Scientist: The target is large ribosomal subunit protein uL14c: MIQPQTYLNVADNSGARELMCIRIIGASNRRYAHIGDVIVAVIKEAVPNMPLKRSEVVRAVIVRTCKELKRDNGMIIRYDDNAAVVIDQEGNPKGTRIFGAIARELRQLNFTKIVSLAPEVL

The starting minibinder is: GRREEIERRAERLREFMAEQMEKFKRFFEEDVRENGDSPELRREYEEFARELREEFQERLEEIERQ

Predicted structure:
């Protein structure tokens, strides 16, 4: 489950490798973050010599979660990790590539640029 | 010299810290506009602000040990 203090992998080539969730934006912060939620996070690990740096505060969108997701057709899906994509204030990815699968729910939540960059949408 | 380089690195880190604290403050202000101000929200933001300051303090101490 994703909540404040949860560590997340970064599923893009923005330069961040690992984030820690600080807060879930836009809703009561008494709940867990789900696919498509935007979080405020701190970069805990970053690629050297890239614009994003350790301890930088960023926004990110959840693109994978280990928590089981039950879809309307009764299917249950679960990803191998908790992962996020770093975004700007407009919701556009800061990186140019997305790594691994991302949840198809992101399309209906208007993260169309992120979906277009993903190699696999499940 | 080496002492001057350590001081330059520390100053750059303090500037970066100030930038991140200000960015965090703007995120807090946006959250207040969308969700309303509350003692619970303020306490959560104060806790994270404290954690972020502690992280930067540790990084400054690492520079000084070099």
């Amino acid at each position: 489950m994703i909540q404040p203090q949860t560590y997340l992998n970064v599923a893009d080539n923005s330069g961040a490798r690992e984030l820690m969730c600080i807060r879930i934006i836009g809703a009561s912060n008494r709940r867990y973050a789900h696919i498509g939620d935007v979080i405020v996070a701190v970069i805990k690990e970053a690629v050297p010599n890239m614009p994003l740096k350790r301890s930088e505060v960023v926004r990110a969108v959840i693109v994978r979660t280990c928590k089981e997701l039950k879809r309307d057709n009764g299917m249950i899906i679960r990803y191998d990790d908790n992962a996020a994509v770093v975004i700007d204030q407009e919701g556009n990815p800061k990186g140019t590539r997305i790594f691994g699968a991302i949840a198809r729910e992101l399309r209906q939540l208007n993260f169309t640029k992120i979906v277009s960059l993903a190699p696999e949408v499940l | 010299g080496r002492r001057e380089e350590i001081e330059r690195r520390a100053e750059r880190l303090r500037e970066f810290m100030a930038e991140q604290m200000e960015k965090f403050k703007r995120f807090f202000e946006e959250d207040v506009r969308e969700n309303g101000d509350s003692p619970e929200l303020r306490r959560e933001y104060e806790e994270f602000a404290r954690e972020l300051r502690e992280e930067f303090q540790e990084r400054l101490e690492e520079i000084e040990r070099q």

Where do they meet?

Colleague: Two binder helices cover target strands carrying I22, V40 and V57, flanked by target R23 on one side and R54, S55 and E56 on the other. All structures and binding changes here are computed, and none is confirmed by measurement.

Scientist: What does K23R+N35H+R59Q do?

Colleague: It is predicted to bind more weakly. Binder R23 keeps the salt bridge to target E56 but stops packing against V57. Binder Q59 retains the hydrogen bond to target S55, while positions 59 and 62 both lose target R54.

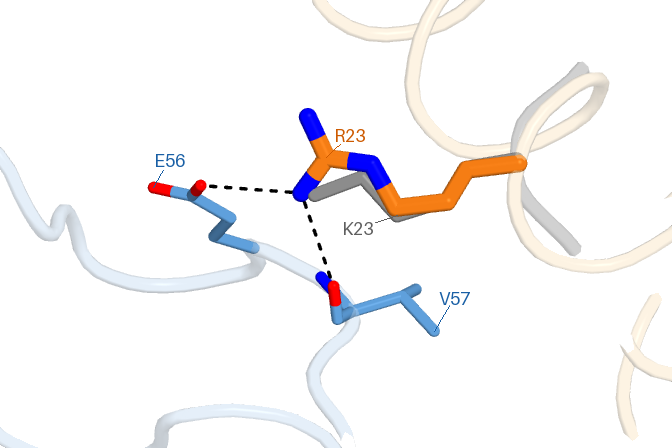
K23R beside target E56 and V57, with the old side chain gray, the new orange and target residues blue. The close-ups each come from a single predicted structure, whose polar contacts are dashed; the text goes by what most predictions agree on, which may be fewer bonds.

Scientist: And F16H+F24L+N35H?

Colleague: Predicted binding is stronger, making this the current lead. Binder H16 preserves packing on target K53 and E56 and adds a hydrogen bond to R54's backbone, which phenylalanine's ring cannot offer. Binder L24 loses packing on target I22, and H35 still meets G26. The new bond may help, but no mutation is isolated.

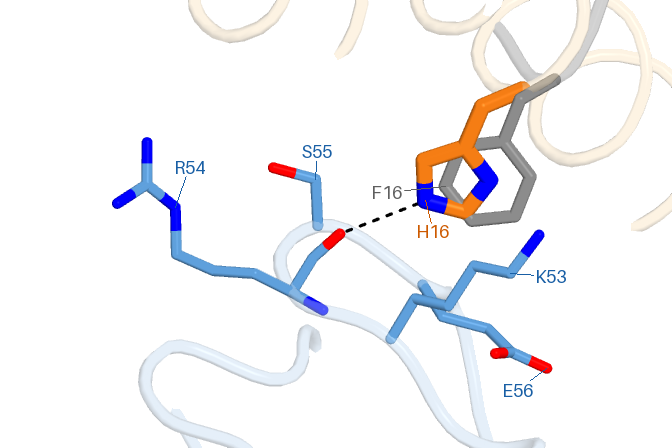
F16H with target K53, R54, S55 and E56.

Scientist: What about adding K23A+H35M+L41H?

Colleague: Predicted binding is much weaker, with no reliable placement. Alanine cannot reproduce binder K23's bonds to target E56 and V57's backbone, a plausible cost, though the residues against target G26 and R23 also change.

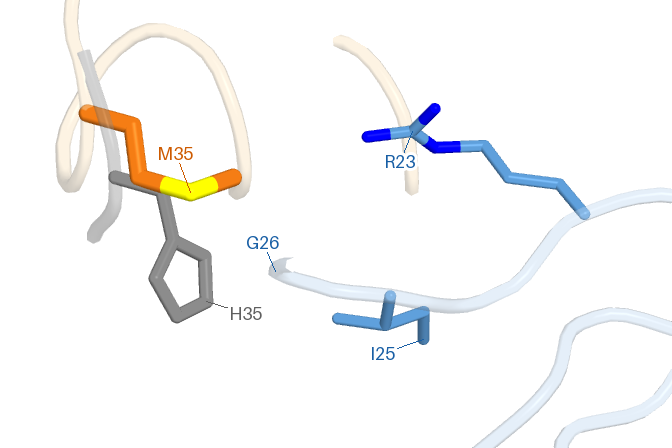
H35M laid onto the earlier pose, near target R23, I25 and G26.

Scientist: How does E44Y+F48S+R59Y fare?

Colleague: It is predicted to bind far more weakly, and its pose is uncertain. It removes an acid paired with target R23 and a ring covering target I22, probably sacrificing both charge attraction and hydrophobic packing.

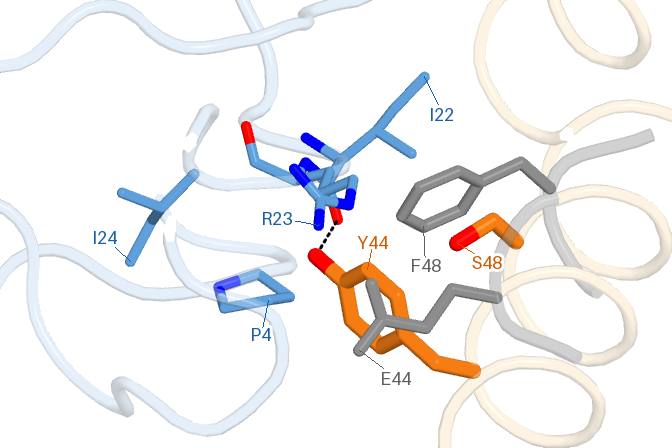
E44Y and F48S with target P4, I22, R23 and I24.

Scientist: And Q20N+E44K+E51I?

Colleague: Much weaker binding is predicted, without a dependable structure. Binder K44 may repel target R23, which glutamate attracts, and the shorter N20 has less reach toward target V57's backbone.

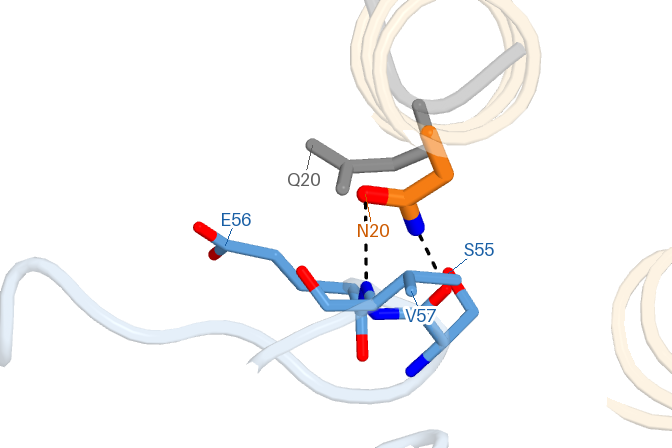
Q20N beside target S55, E56 and V57.

Scientist: What happens with K23R+F27V+R59Q?

Colleague: This variant is predicted to bind more tightly and becomes the current lead. Binder F27 lies across target V40 and V57 through R59; the smaller valine sits against target R23 and V40, and the pose shifts. Binder E30 switches from target R59 to target R23, joining binder D31 and E34 around that positive charge. Binder Q59 packs on target R54 without arginine's like charge, while H16 loses its backbone bond.

K23R and R59Q also occur in the first variant, so valine may make the difference, but the backgrounds differ too.

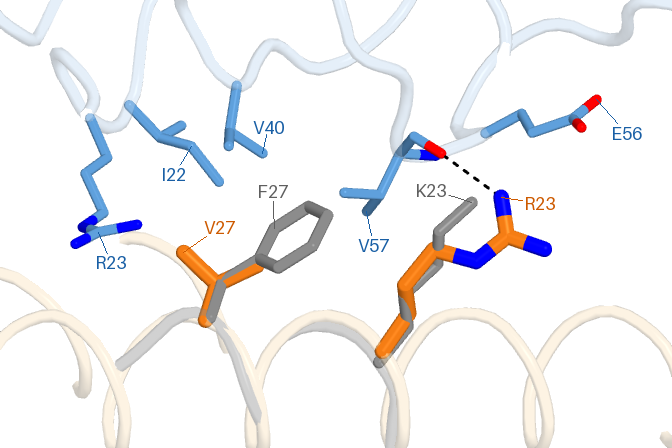
F27V and K23R, with the old binder laid onto the new pose, near target I22, R23, V40, E56 and V57.

Scientist: From there, what does E34R+P39A+E47R do?

Colleague: Predicted binding becomes much weaker. Binder positions 34 and 30 lose their salt bridges to target R23. Neither P39 nor E47 has a steady target contact in the current lead, so reversing the charge at 34 is the likeliest cause.

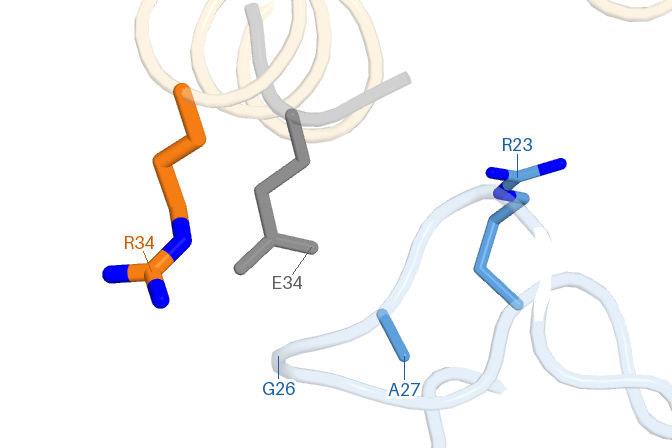
E34R near target R23, G26 and A27.

Scientist: And E7A+M21E+E34R?

Colleague: It too is predicted to bind far more weakly, with no trustworthy pose. Binder positions 7 and 21 lack steady target contacts, again suggesting trouble from an arginine facing target R23, although M21E could also disturb the fold.

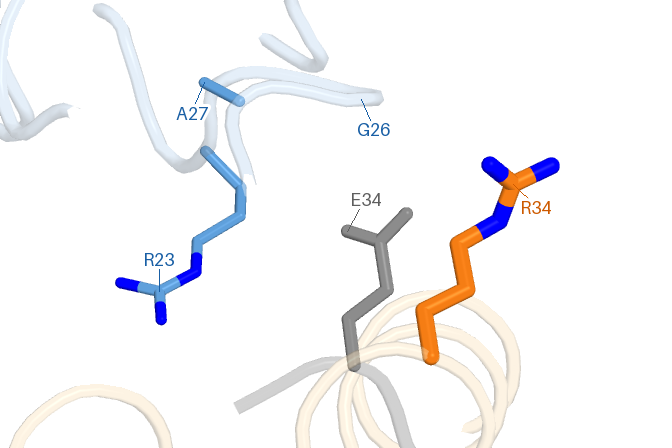
E34R with target R23, G26 and A27.

Scientist: What about R23Q+V27I+Y45A?

Colleague: Predicted binding is much weaker. Neutral binder Q23 still touches target V57 but loses the backbone hydrogen bond and the E56 salt bridge. Binder I27 keeps valine's partners, yet E30 and E34 release target R23. New packing by binder L24 and F28 apparently cannot compensate.

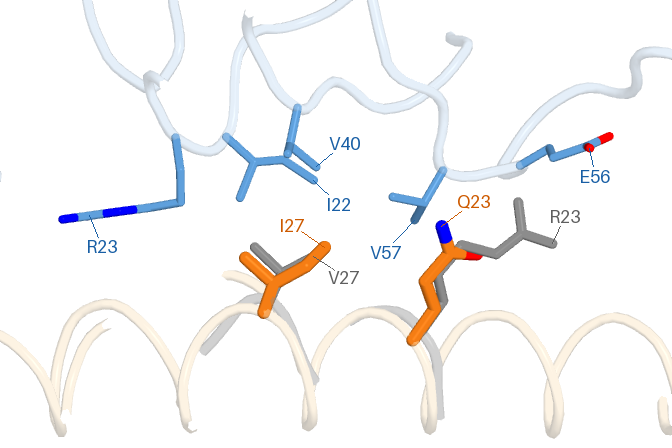
V27I and R23Q with target I22, R23, V40, E56 and V57.

Scientist: How about V27W+E34Y+F48I?

Colleague: That is predicted to bind much more weakly. Binder W27 spreads across target V40, V57 through R59, and Q89 in a shifted pose. Position 48 leaves target Q5, M20 and I22, and positions 30 and 34 lose their bridges to target R23. Broader contact at one position can accompany losses elsewhere.

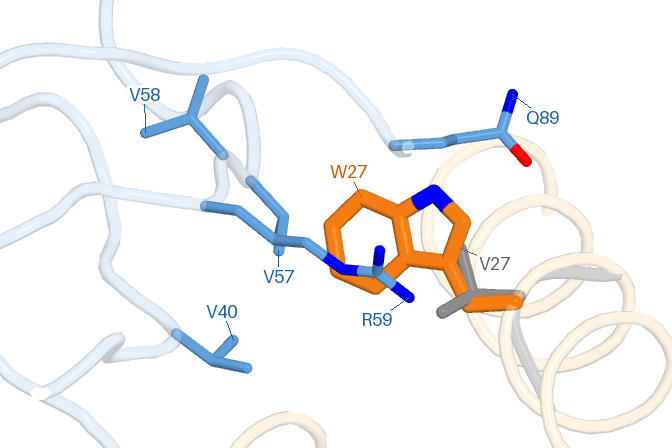
V27W, with the old binder laid onto the new pose, near target V40, V57, V58, R59 and Q89.

Scientist: And E34F+F48V+E55Y?

Colleague: Far weaker binding is predicted, and the binder's placement is unclear. Aromatic rings replace acids paired with target R23 and K44, while valine probably cannot span the target M20 and I22 surface.

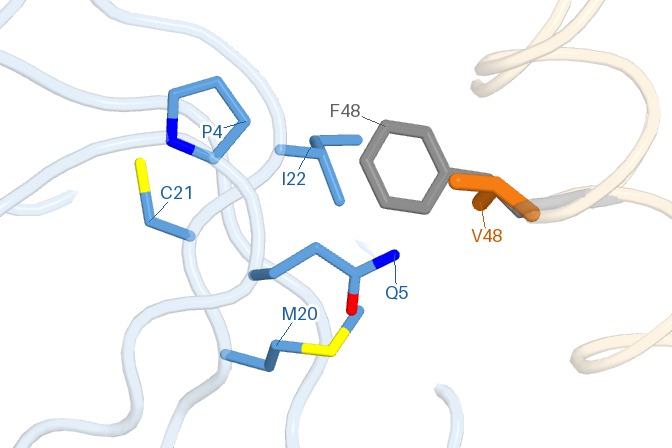
F48V laid onto the earlier pose, near target P4, Q5, M20, C21 and I22.

Scientist: What does E11R+Q20N+E55D give?

Colleague: Weaker predicted binding. Binder N20 retains glutamine's contacts, and R11 has no steady partner. Binder D55 keeps target K44 and trades the S55 hydrogen bond for an R54 salt bridge. These contacts do not clearly explain the decline.

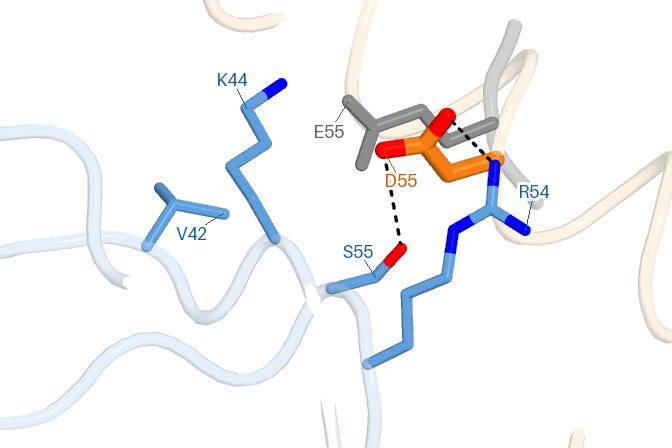
E55D with target V42, K44, R54 and S55.

Scientist: And V27F+D31E+H35Q?

Colleague: This variant is predicted to bind far more weakly. Binder F27 returns to target V57 and R59, and Q35 lacks histidine's hydrogen bond to target S28's backbone. Binder E31 and E44 pair with target R23, but E30 and E34 let go, suggesting that it matters which acids engage it.

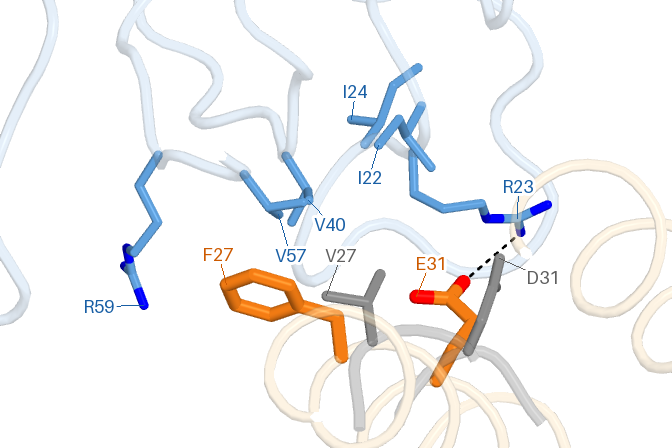
V27F and D31E with target I22, R23, I24, V40, V57 and R59.

Scientist: What about L24F+V27Y+F56S?

Colleague: Predicted binding is much weaker, with no settled pose. Tyrosine may crowd valine's place beside target R23 and V40, while serine removes the ring resting on target S55.

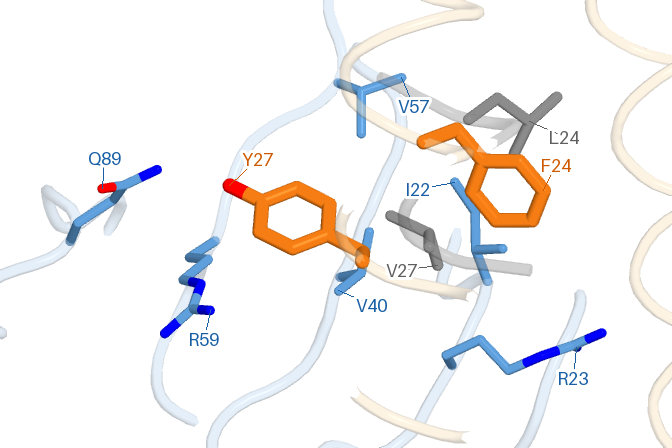
V27Y and L24F with target I22, R23, V40, V57, R59 and Q89.

Scientist: How does E34L+F56L+Q59D compare?

Colleague: It is predicted to bind more weakly. Binder L56 still meets target S55, and D59, E44 and E51 gain salt bridges to target R54, R23 and K44, respectively. These seem insufficient to offset losing the bridges from positions 30 and 34 to target R23.

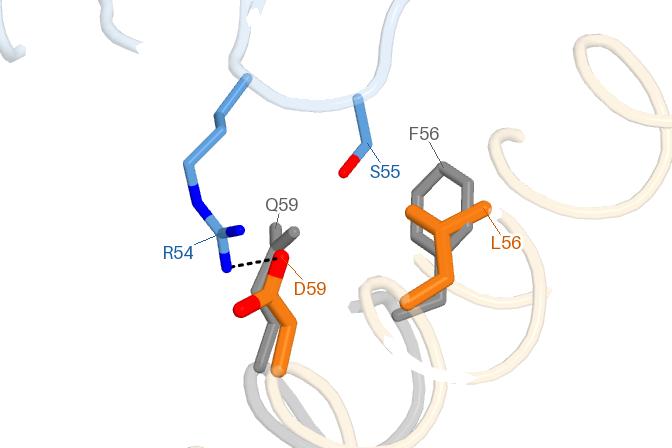
Q59D and F56L beside target R54 and S55.

Scientist: And D31E+H35I+F48S?

Colleague: The prediction is much weaker binding, without a credible arrangement. Binder E31 conserves the charge, but isoleucine's side chain cannot hydrogen-bond to target S28, and serine probably leaves target M20 and I22 uncovered.

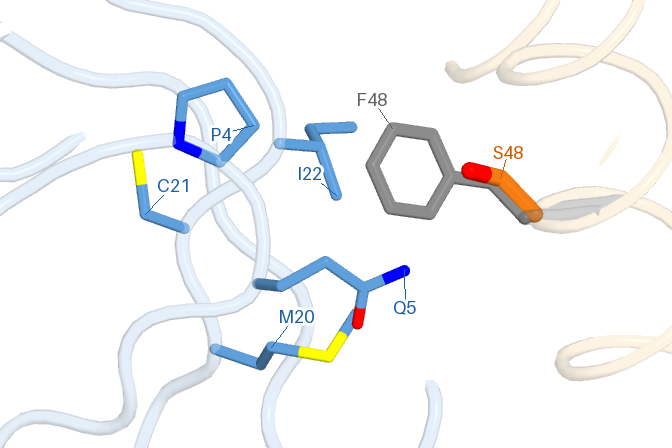
F48S laid onto the earlier pose, near target P4, Q5, M20, C21 and I22.

Scientist: What happens with V27I+E34M+F56H?

Colleague: It is predicted to bind far more weakly and cannot be placed reliably. Binder M34 lacks the charge that pairs with target R23, though altered packing against target V40 and S55 may contribute.

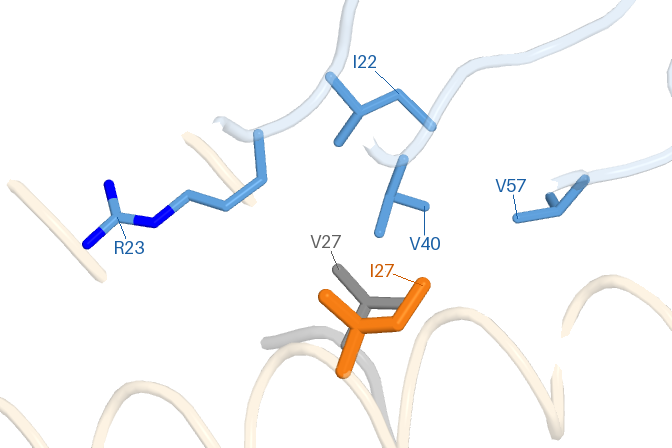
V27I with target I22, R23, V40 and V57.

Scientist: Which design is best overall?

Colleague: The one carrying F16H+K23R+F24L+F27V+N35H+R59Q, predicted to bind much more tightly than the start: GRREEIERRAERLREHMAEQMERLKRVFEEDVREHGDSPELRREYEEFARELREEFQEQLEEIERQ

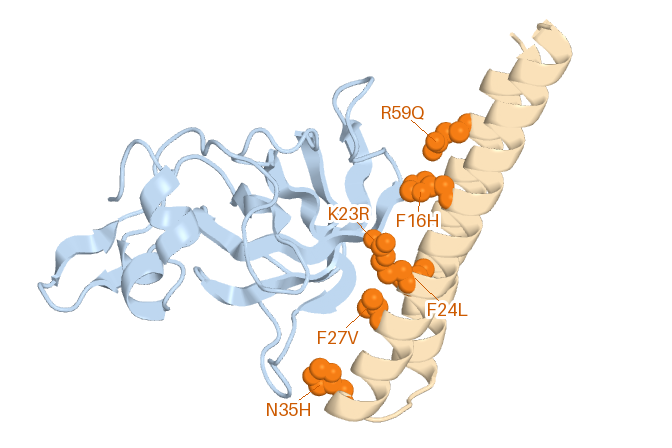
The final complex, with the target pale blue, the binder pale orange and side chains that differ from the start as orange spheres.

Scientist: So what does this target want?

Colleague: The predictions favor acids at binder positions 30, 31 and 34 around target R23, with a small hydrophobic valine at 27 against V40 and a phenylalanine at 48 covering target M20 and I22. They also favor a positive residue at binder 23 for target E56, with that residue and Q20 hydrogen-bonding to target V57's backbone. At the edges, binder H35 bonds to target S28, E55 pairs with target K44, and neutral Q59 bonds to target S55.

Avoid removing the acid at 34 or the positive charge at 23, enlarging 27, or shrinking 48. Because the mutations come in groups, each of these preferences remains an inference.